User: A tryptophan sits in a strand at this site on a JAB domain-containing protein from Bacillota. How does my nanobody meet the surface around it?

Target sequence: MIIDIGNKKIKINNDTLIPIYDYRQIRPNDCEAGGMLIGSIIRNSNDIVIEDLTLPIKEDIRSRVKYVRSEKHNELLEQKWIESQYTKMYFGEWHTHPQNNPFPSSQDIINWMNLMKKSKTEAEILVFLIAGNSSFKVWIGDRKRKTIHQIYGGDYSEFKMVR

Starting nanobody: QVQLVESGGGSVQAGGSLRLSCAASGNVTSNMFLGWFRQGPGKEREGVASIYLKDDFMYYTDSVKGRFTISQDNAKNTIYLQMNSLKPEDTAMYFCAGREAGYRDINNPADYPYWGRGTQVTVSS

Structure prediction before any mutation:
């Protein structure tokens, strides 16, 4: 998918998101899942490509309504950075919600605001994705403007999976 | 415990601009979201934008697609909604609403205990 946010475009490779589908909270006891969104900046433009992600690991804290990503995901990020010859970097977060059509809680918003404050990258934009059981939604956080915008909503037919 | 009073509504031609204000009084704390909902004719009340008073972080729904800007003036306990490039589909009653931070949906009107009476915005073609 390609999302125009004014002065740049965000491309999210639909194949990149396919693993998230398997982490949906379809059953009553399924826990929230999450990880990092990973990508690169296109040279000669400000465009962002989300092309990789980290997946849940055993060190993560997971319950029906809570996901806390372990710092060990930083080791996964470093490996992906090295394997890409130093081009892939952190661009944000994904997690699941048990609703068919997801919405962010006010605590999700506060958590995203904290990530926007703490990031050491020069990237001005972070990307946030919430996957519900029937649909998903995407937000961007603009660190300079202190804004979070919902920019996209879709269903899993876009992941080019046989449904 | 928190009182919210909107102003700045009115009629405008398509493409025009309006600025709404919401004055907050009572037990307003920094750990609150204040924001705007709207309800068009025959439609459900929907979230537009909100601001976390503690550190000025602003949340926007997709419904306004970057045409609206929320802001606050801490000295006056007032939030604003600058509405630009107005369209006829923006015609609605606009409500100021407030809530404490928590684990409930930022966009669900049922999770907001504090409401203003609303101000009408009418956009003619």
């Amino acid at each position: 998918m390609i999302i125009d946010i004014g002065n740049k475009k965000i491309k999210i490779n639909n194949d990149t998101l396919i693993p998230i589908y398997d982490y949906r909270q379809i059953r009553p006891n399924d826990c929230e899942a999450g990880g990092m969104l990973i990508g690169s900046i296109i040279r000669n433009s400000n465009d962002i490509v989300i092309e990789d992600l980290t997946l849940p690991i055993k060190e993560d804290i997971r319950s029906r309504v809570k996901y806390v990503r372990s710092e060990k995901h930083n080791e996964l990020l470093e490996q992906k950075w090295i394997e890409s010859q130093y081009t892939k970097m952190y661009f944000g977060e994904w997690h699941t919600h048990p609703q068919n059509n997801p919405f962010p809680s006010s605590q999700d918003i506060i958590n995203w605001m904290n990530l926007m404050k703490k990031s050491k990258t020069e990237a001005e934009i972070l990307v946030f994705l919430i996957a519900g059981n029937s649909s998903f939604k995407v937000w961007i956080g603009d660190r300079k403007r202190k804004t979070i915008h919902q920019i996209y909503g879709g269903d899993y037919s876009e992941f080019k999976m046989v449904r | 415990q928190v009182q919210l009073v909107e102003s700045g509504g009115g009629s405008v031609q398509a493409g025009g601009s309006l600025r709404l204000s919401c004055a907050a009084s009572g037990n307003v704390t920094s750990n609150m979201f204040l924001g705007w909902f709207r309800q068009g004719p025959g439609k459900e009340r929907e979230g537009v934008a909100s601001i976390y008073l503690k550190d000025d972080f602003m949340y926007y729904t997709d419904s306004v697609k970057g045409r609206f800007t929320i802001s606050q003036d801490n000295a006056k306990n007032t939030i604003y909604l600058q509405m630009n490039s107005l369209k006829p589909e923006d015609t609605a009653m606009y409500f100021c609403a407030g809530r404490e931070a928590g684990y409930r949906d930022i966009n669900n009107p049922a999770d907001y205990p504090y409401w203003g009476r609303g101000t009408q915005v009418t956009v003619s073609s």

Expert: That is the target's W139, which hydrogen-bonds with the binder's Y59. The binder's CDR2 pairs backbone to backbone with the target strand around I148, CDR1 rests on the helix carrying I109 and I110, and CDR3 follows the loop into that helix. Numbering is sequential along each chain, not an antibody scheme. Every structure and binding outcome here is a prediction, and none is measured.

User: With this as the template, what does F33E in CDR1 do?

Expert: The design ranks far worse. The binder's F33 lies against S106, I109 and I110 on the target helix, and with glutamate there is no reliable pose. A charge is probably a poor substitute for a ring covering two isoleucines.

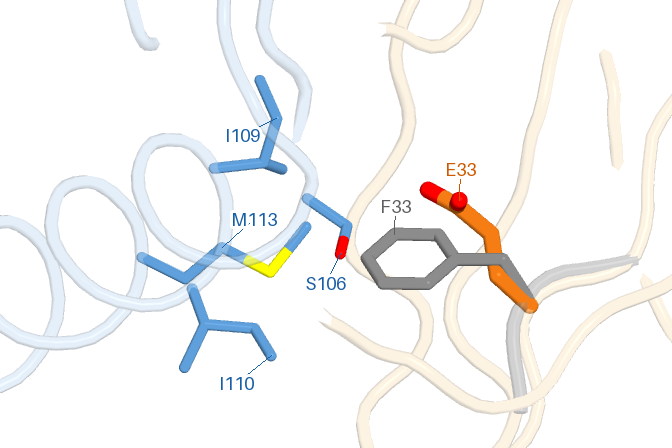
F33E is overlaid on the template's pose, with the old side chain gray, the new one orange, and target residues S106, I109, I110 and M113 blue. Dashes in these pictures mark polar contacts in a single prediction; the description keeps to bonds found in a majority of the models.

User: What about I106Y in CDR3?

Expert: Predicted affinity falls steeply. The binder's I106 touches target S106 and makes a backbone hydrogen bond with target P104. The tyrosine design cannot be placed with confidence, perhaps because the ring fits badly where the backbones run so close.

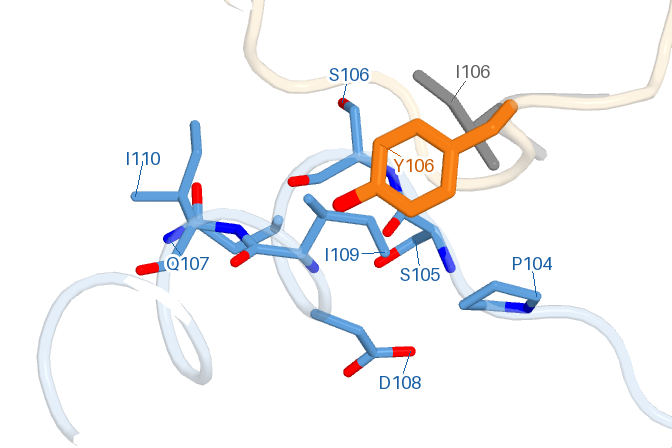
I106Y is laid onto the template's pose beside target residues P104 through I110.

User: And N107E, next door?

Expert: Computed binding goes down sharply. The binder's N107 only grazes target P104, yet with glutamate the complex becomes uncertain. So light a contact does not explain so large a loss.

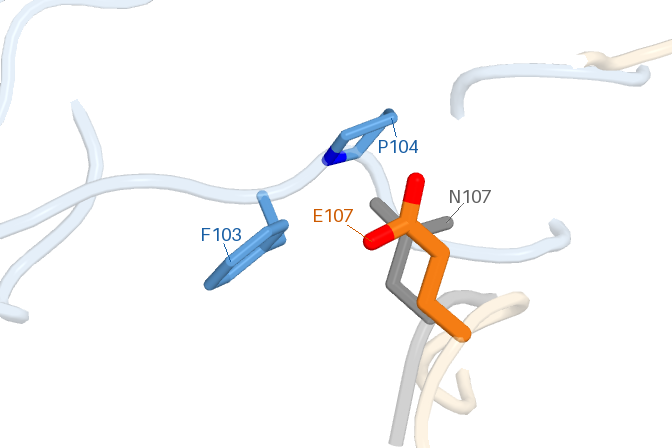
N107E is shown with target F103 and P104.

User: How does F33L fare?

Expert: It is expected to be a much weaker binder. Leucine is hydrophobic too, but no dependable pose emerges. Covering target S106, I109 and I110 seems to take the size or flat shape of phenylalanine as well as its oily character.

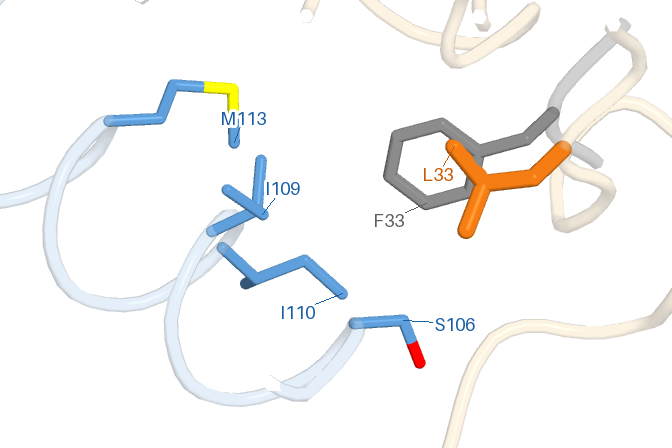
F33L appears beside target S106, I109, I110 and M113.

User: What happens with F57V in CDR2?

Expert: It ranks better and becomes the template. The binder's F57 reaches target M113, M116, K117 and K146, whereas valine keeps M113 and meets I109 and I148. The short, branched side chain may nestle better between helix and strand. Elsewhere, binder N107 gains contact with target F103, and binder Y52 loses target M113.

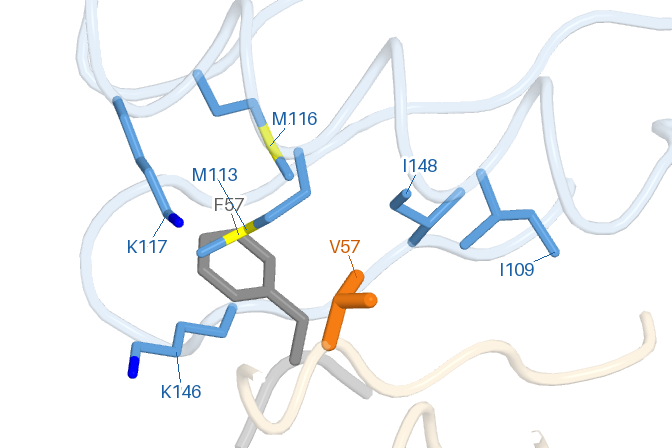
F57V is drawn among target I109, M113, M116, K117, K146 and I148.

User: What does valine do nearby, as Y52V?

Expert: Predicted affinity falls. Valine touches target I110 just as tyrosine does, but binder F33 loses its own contact with I110, and several backbone hydrogen bonds shift. The tyrosine may help seat F33 on the helix.

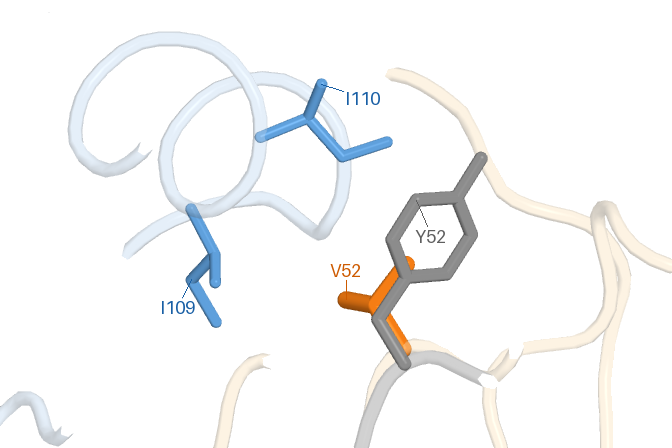
Y52V is shown next to target I109 and I110.

User: And Y52D?

Expert: This design ranks far worse. The template's tyrosine leans on target I110, while aspartate leaves the binder without a convincing placement. A short, charged group probably cannot shield that nonpolar side chain.

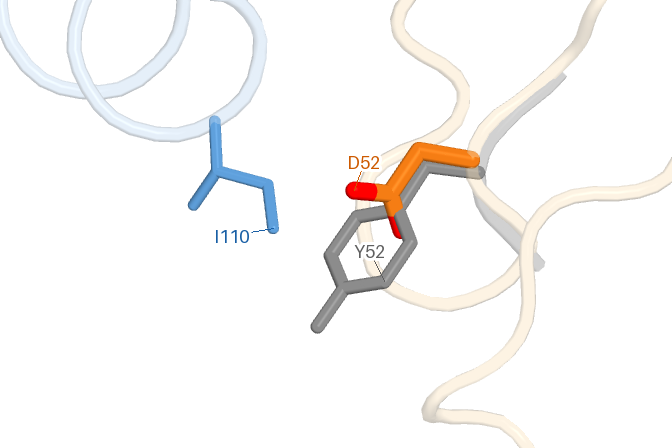
Y52D is superimposed on the template's pose near target I110.

User: How about Y103D in CDR3?

Expert: Computed binding goes up, and the change is kept. The binder's Y103 rests against target Q107, whereas aspartate only brushes target S105 and Q107. The contacts do not explain the gain, though a lightly engaged position may suit a side chain that favors water.

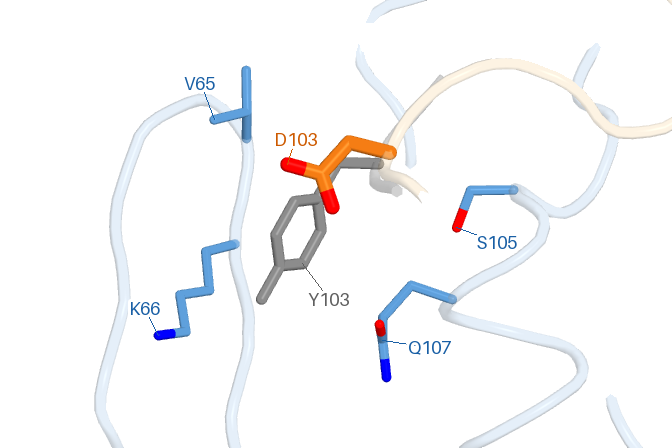
Y103D appears with target V65, K66, S105 and Q107.

User: What comes of Y59W in CDR2?

Expert: The design is expected to be a weaker binder. Tryptophan keeps the tyrosine's contacts with target P104, I109, W139 and I148, but not its hydrogen bond to W139. That loss is a plausible cause, although framework contacts with target H149 and Q150 also change.

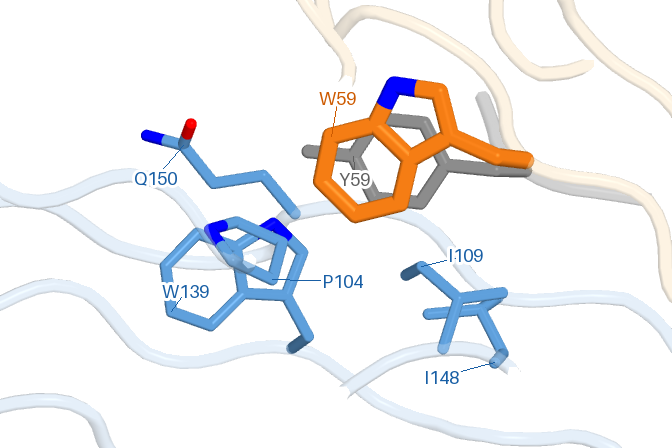
Y59W is drawn with target P104, I109, W139, I148 and Q150.

User: And D105S in the binder's CDR3?

Expert: Predicted affinity rises, so this is the new template. Aspartate lies against target F103, while serine only skims target F103, P104 and S105. Binder R99 gains a hydrogen bond to target S106, so any benefit may come indirectly, through how the loop settles.

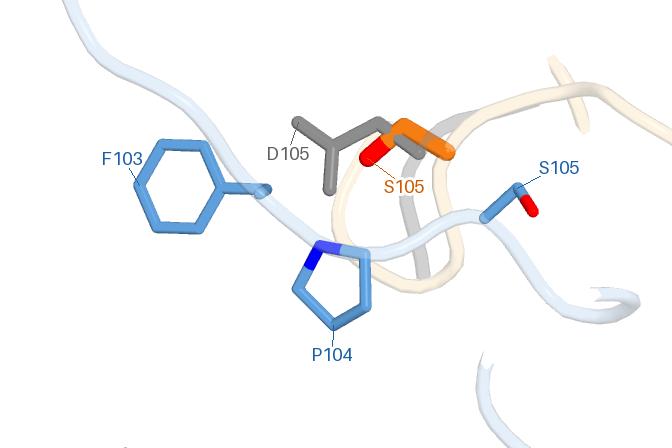
The binder's D105S is shown beside target F103, P104 and S105.

User: What about Y112W, further along CDR3?

Expert: It ranks about the same, and the template keeps its tyrosine. Neither ring makes lasting contact with the target, which is probably why the swap matters little.

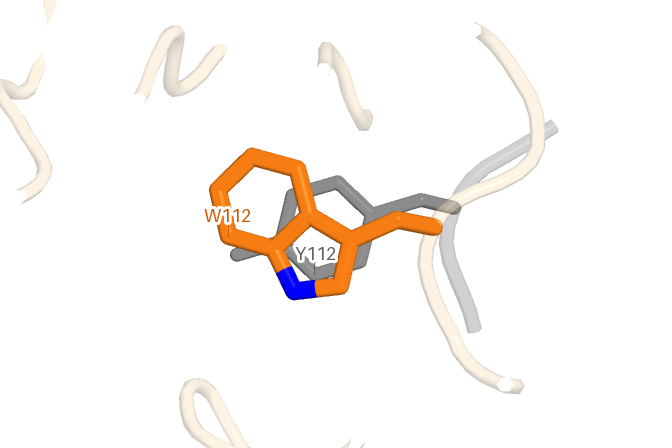
Y112W is shown with no target residue near enough to draw.

User: How does Y59H compare with the template?

Expert: Computed binding goes down. Histidine still meets target I109 and I148, but loses P104 and the hydrogen bond to W139. Its smaller ring probably cannot reach as far as the tyrosine hydroxyl. The bond from binder R99 to target S106 also disappears.

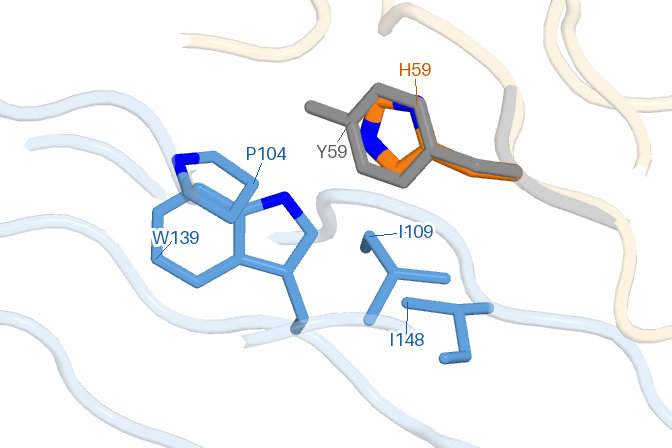
Y59H appears among target P104, I109, W139 and I148.

User: What if a side chain is removed, as in Y52G?

Expert: Predicted affinity falls a long way. Glycine has nothing to lay against target I110, and no trustworthy pose results. Taken with valine and aspartate, this suggests that the position needs nonpolar bulk, with tyrosine serving best of the four.

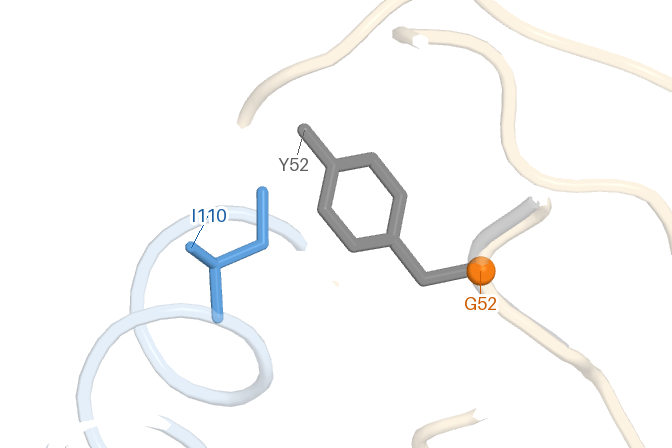
Y52G is overlaid on the template's pose by target I110.

User: What does N107E do on the current template?

Expert: Here it ranks better and is carried forward. Asparagine and glutamate both touch target F103, so the contacts offer no clear reason. The same change ranks far worse in the starting nanobody, which lacks F57V, Y103D and D105S. Its effect depends on that background, though no design isolates which change matters.

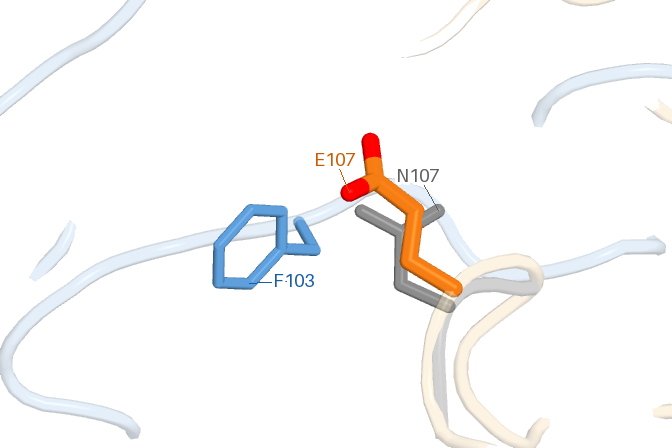
N107E is drawn against target F103.

User: And G102R in CDR3?

Expert: That is expected to be a weaker binder. The backbone hydrogen bonds to target S106 and Q107 survive, and binder D103 gains a bond to target S105, but binder R99 loses its bond to S106. Arginine finds no new partner and may disturb a turn that suits glycine.

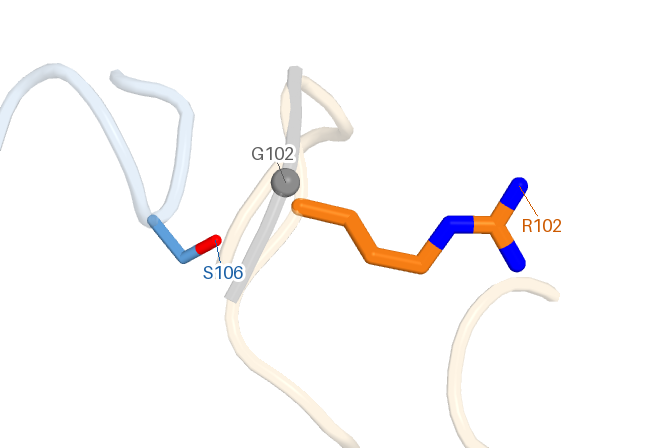
G102R is shown near target S106.

User: How does I106Y fare in this background?

Expert: Computed binding again goes far down. Tyrosine keeps the backbone bond to target P104 but no longer nestles against that proline, lying instead on target S105, S106 and I109. Binder V57 loses target I109, and binder D55 and R99 lose their bonds to target K146 and S106, respectively. The larger ring appears to unsettle both CDR2 and CDR3.

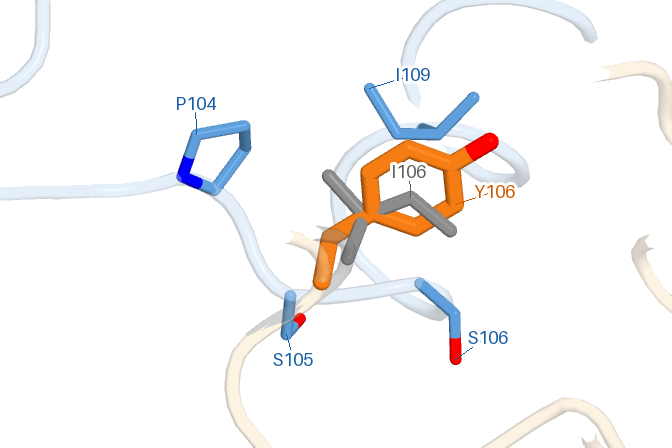
I106Y appears with target P104, S105, S106 and I109.

User: What about restoring the binder's aspartate with S105D?

Expert: Predicted affinity is essentially unchanged, and serine stays. Aspartate rests on target F103 again, replacing serine's faint contacts along that loop. Serine's earlier advantage therefore seems to depend on context, and simple repulsion from binder D105 is unlikely to explain the first N107E result.

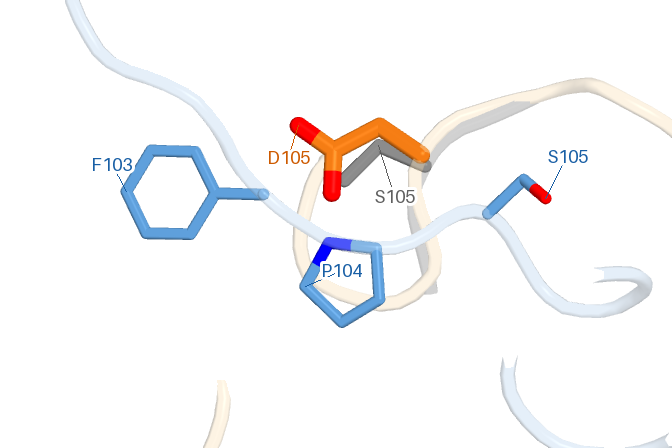
The binder's S105D is drawn beside target F103, P104 and S105.

User: And Y59I?

Expert: It ranks far worse. Isoleucine retains target I109 and I148 but gives up P104 and W139, including the hydrogen bond. Binder V57, D62 and R99 also lose contacts. All three replacements for Y59 lack the bond to W139, and the one without a ring fares worst, suggesting that both ring and hydroxyl count.

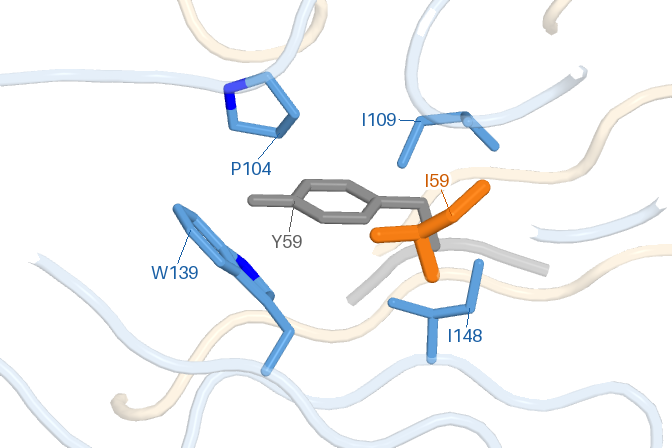
Y59I is shown among target P104, I109, W139 and I148.

User: Which design is best overall?

Expert: The template carrying F57V, Y103D, D105S and N107E. It ranks far better than the starting nanobody, and its interface is predicted with confidence.

Its sequence is: QVQLVESGGGSVQAGGSLRLSCAASGNVTSNMFLGWFRQGPGKEREGVASIYLKDDVMYYTDSVKGRFTISQDNAKNTIYLQMNSLKPEDTAMYFCAGREAGDRSIENPADYPYWGRGTQVTVSS

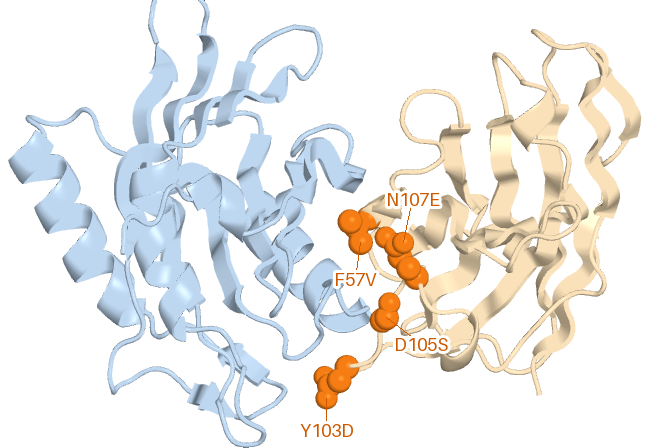
The whole final complex is shown with the target pale blue, the binder pale orange, and side chains that differ from the start as orange spheres.

User: So what does this target want from a binder?

Expert: The predictions favor aromatic cover for the target helix, with binder F33 over I109 and I110 and binder Y52 on I110. They favor tyrosine at binder position 59, where the ring spans target P104, I109 and I148 and the hydroxyl can bond with W139. Compact, branched side chains suit two other binder positions: valine at 57, between helix and strand, and isoleucine at 106, against target P104.

Backbone hydrogen bonds frame this core in the model. Binder M58 and Y60 pair with the target strand, while binder G102, R104 and I106 hold the loop and the start of the helix. Binder D55 adds a salt bridge to target K117, though no design tests its worth.

At the lightly engaged CDR3 positions, the predictions favor polar side chains: aspartate at 103, serine or aspartate at 105 in the final background, and glutamate at 107, whose benefit appears only in the later template. They argue against shrinking or charging binder positions 33 and 52, replacing Y59, putting arginine at 102, or placing a bulky ring at 57 or 106.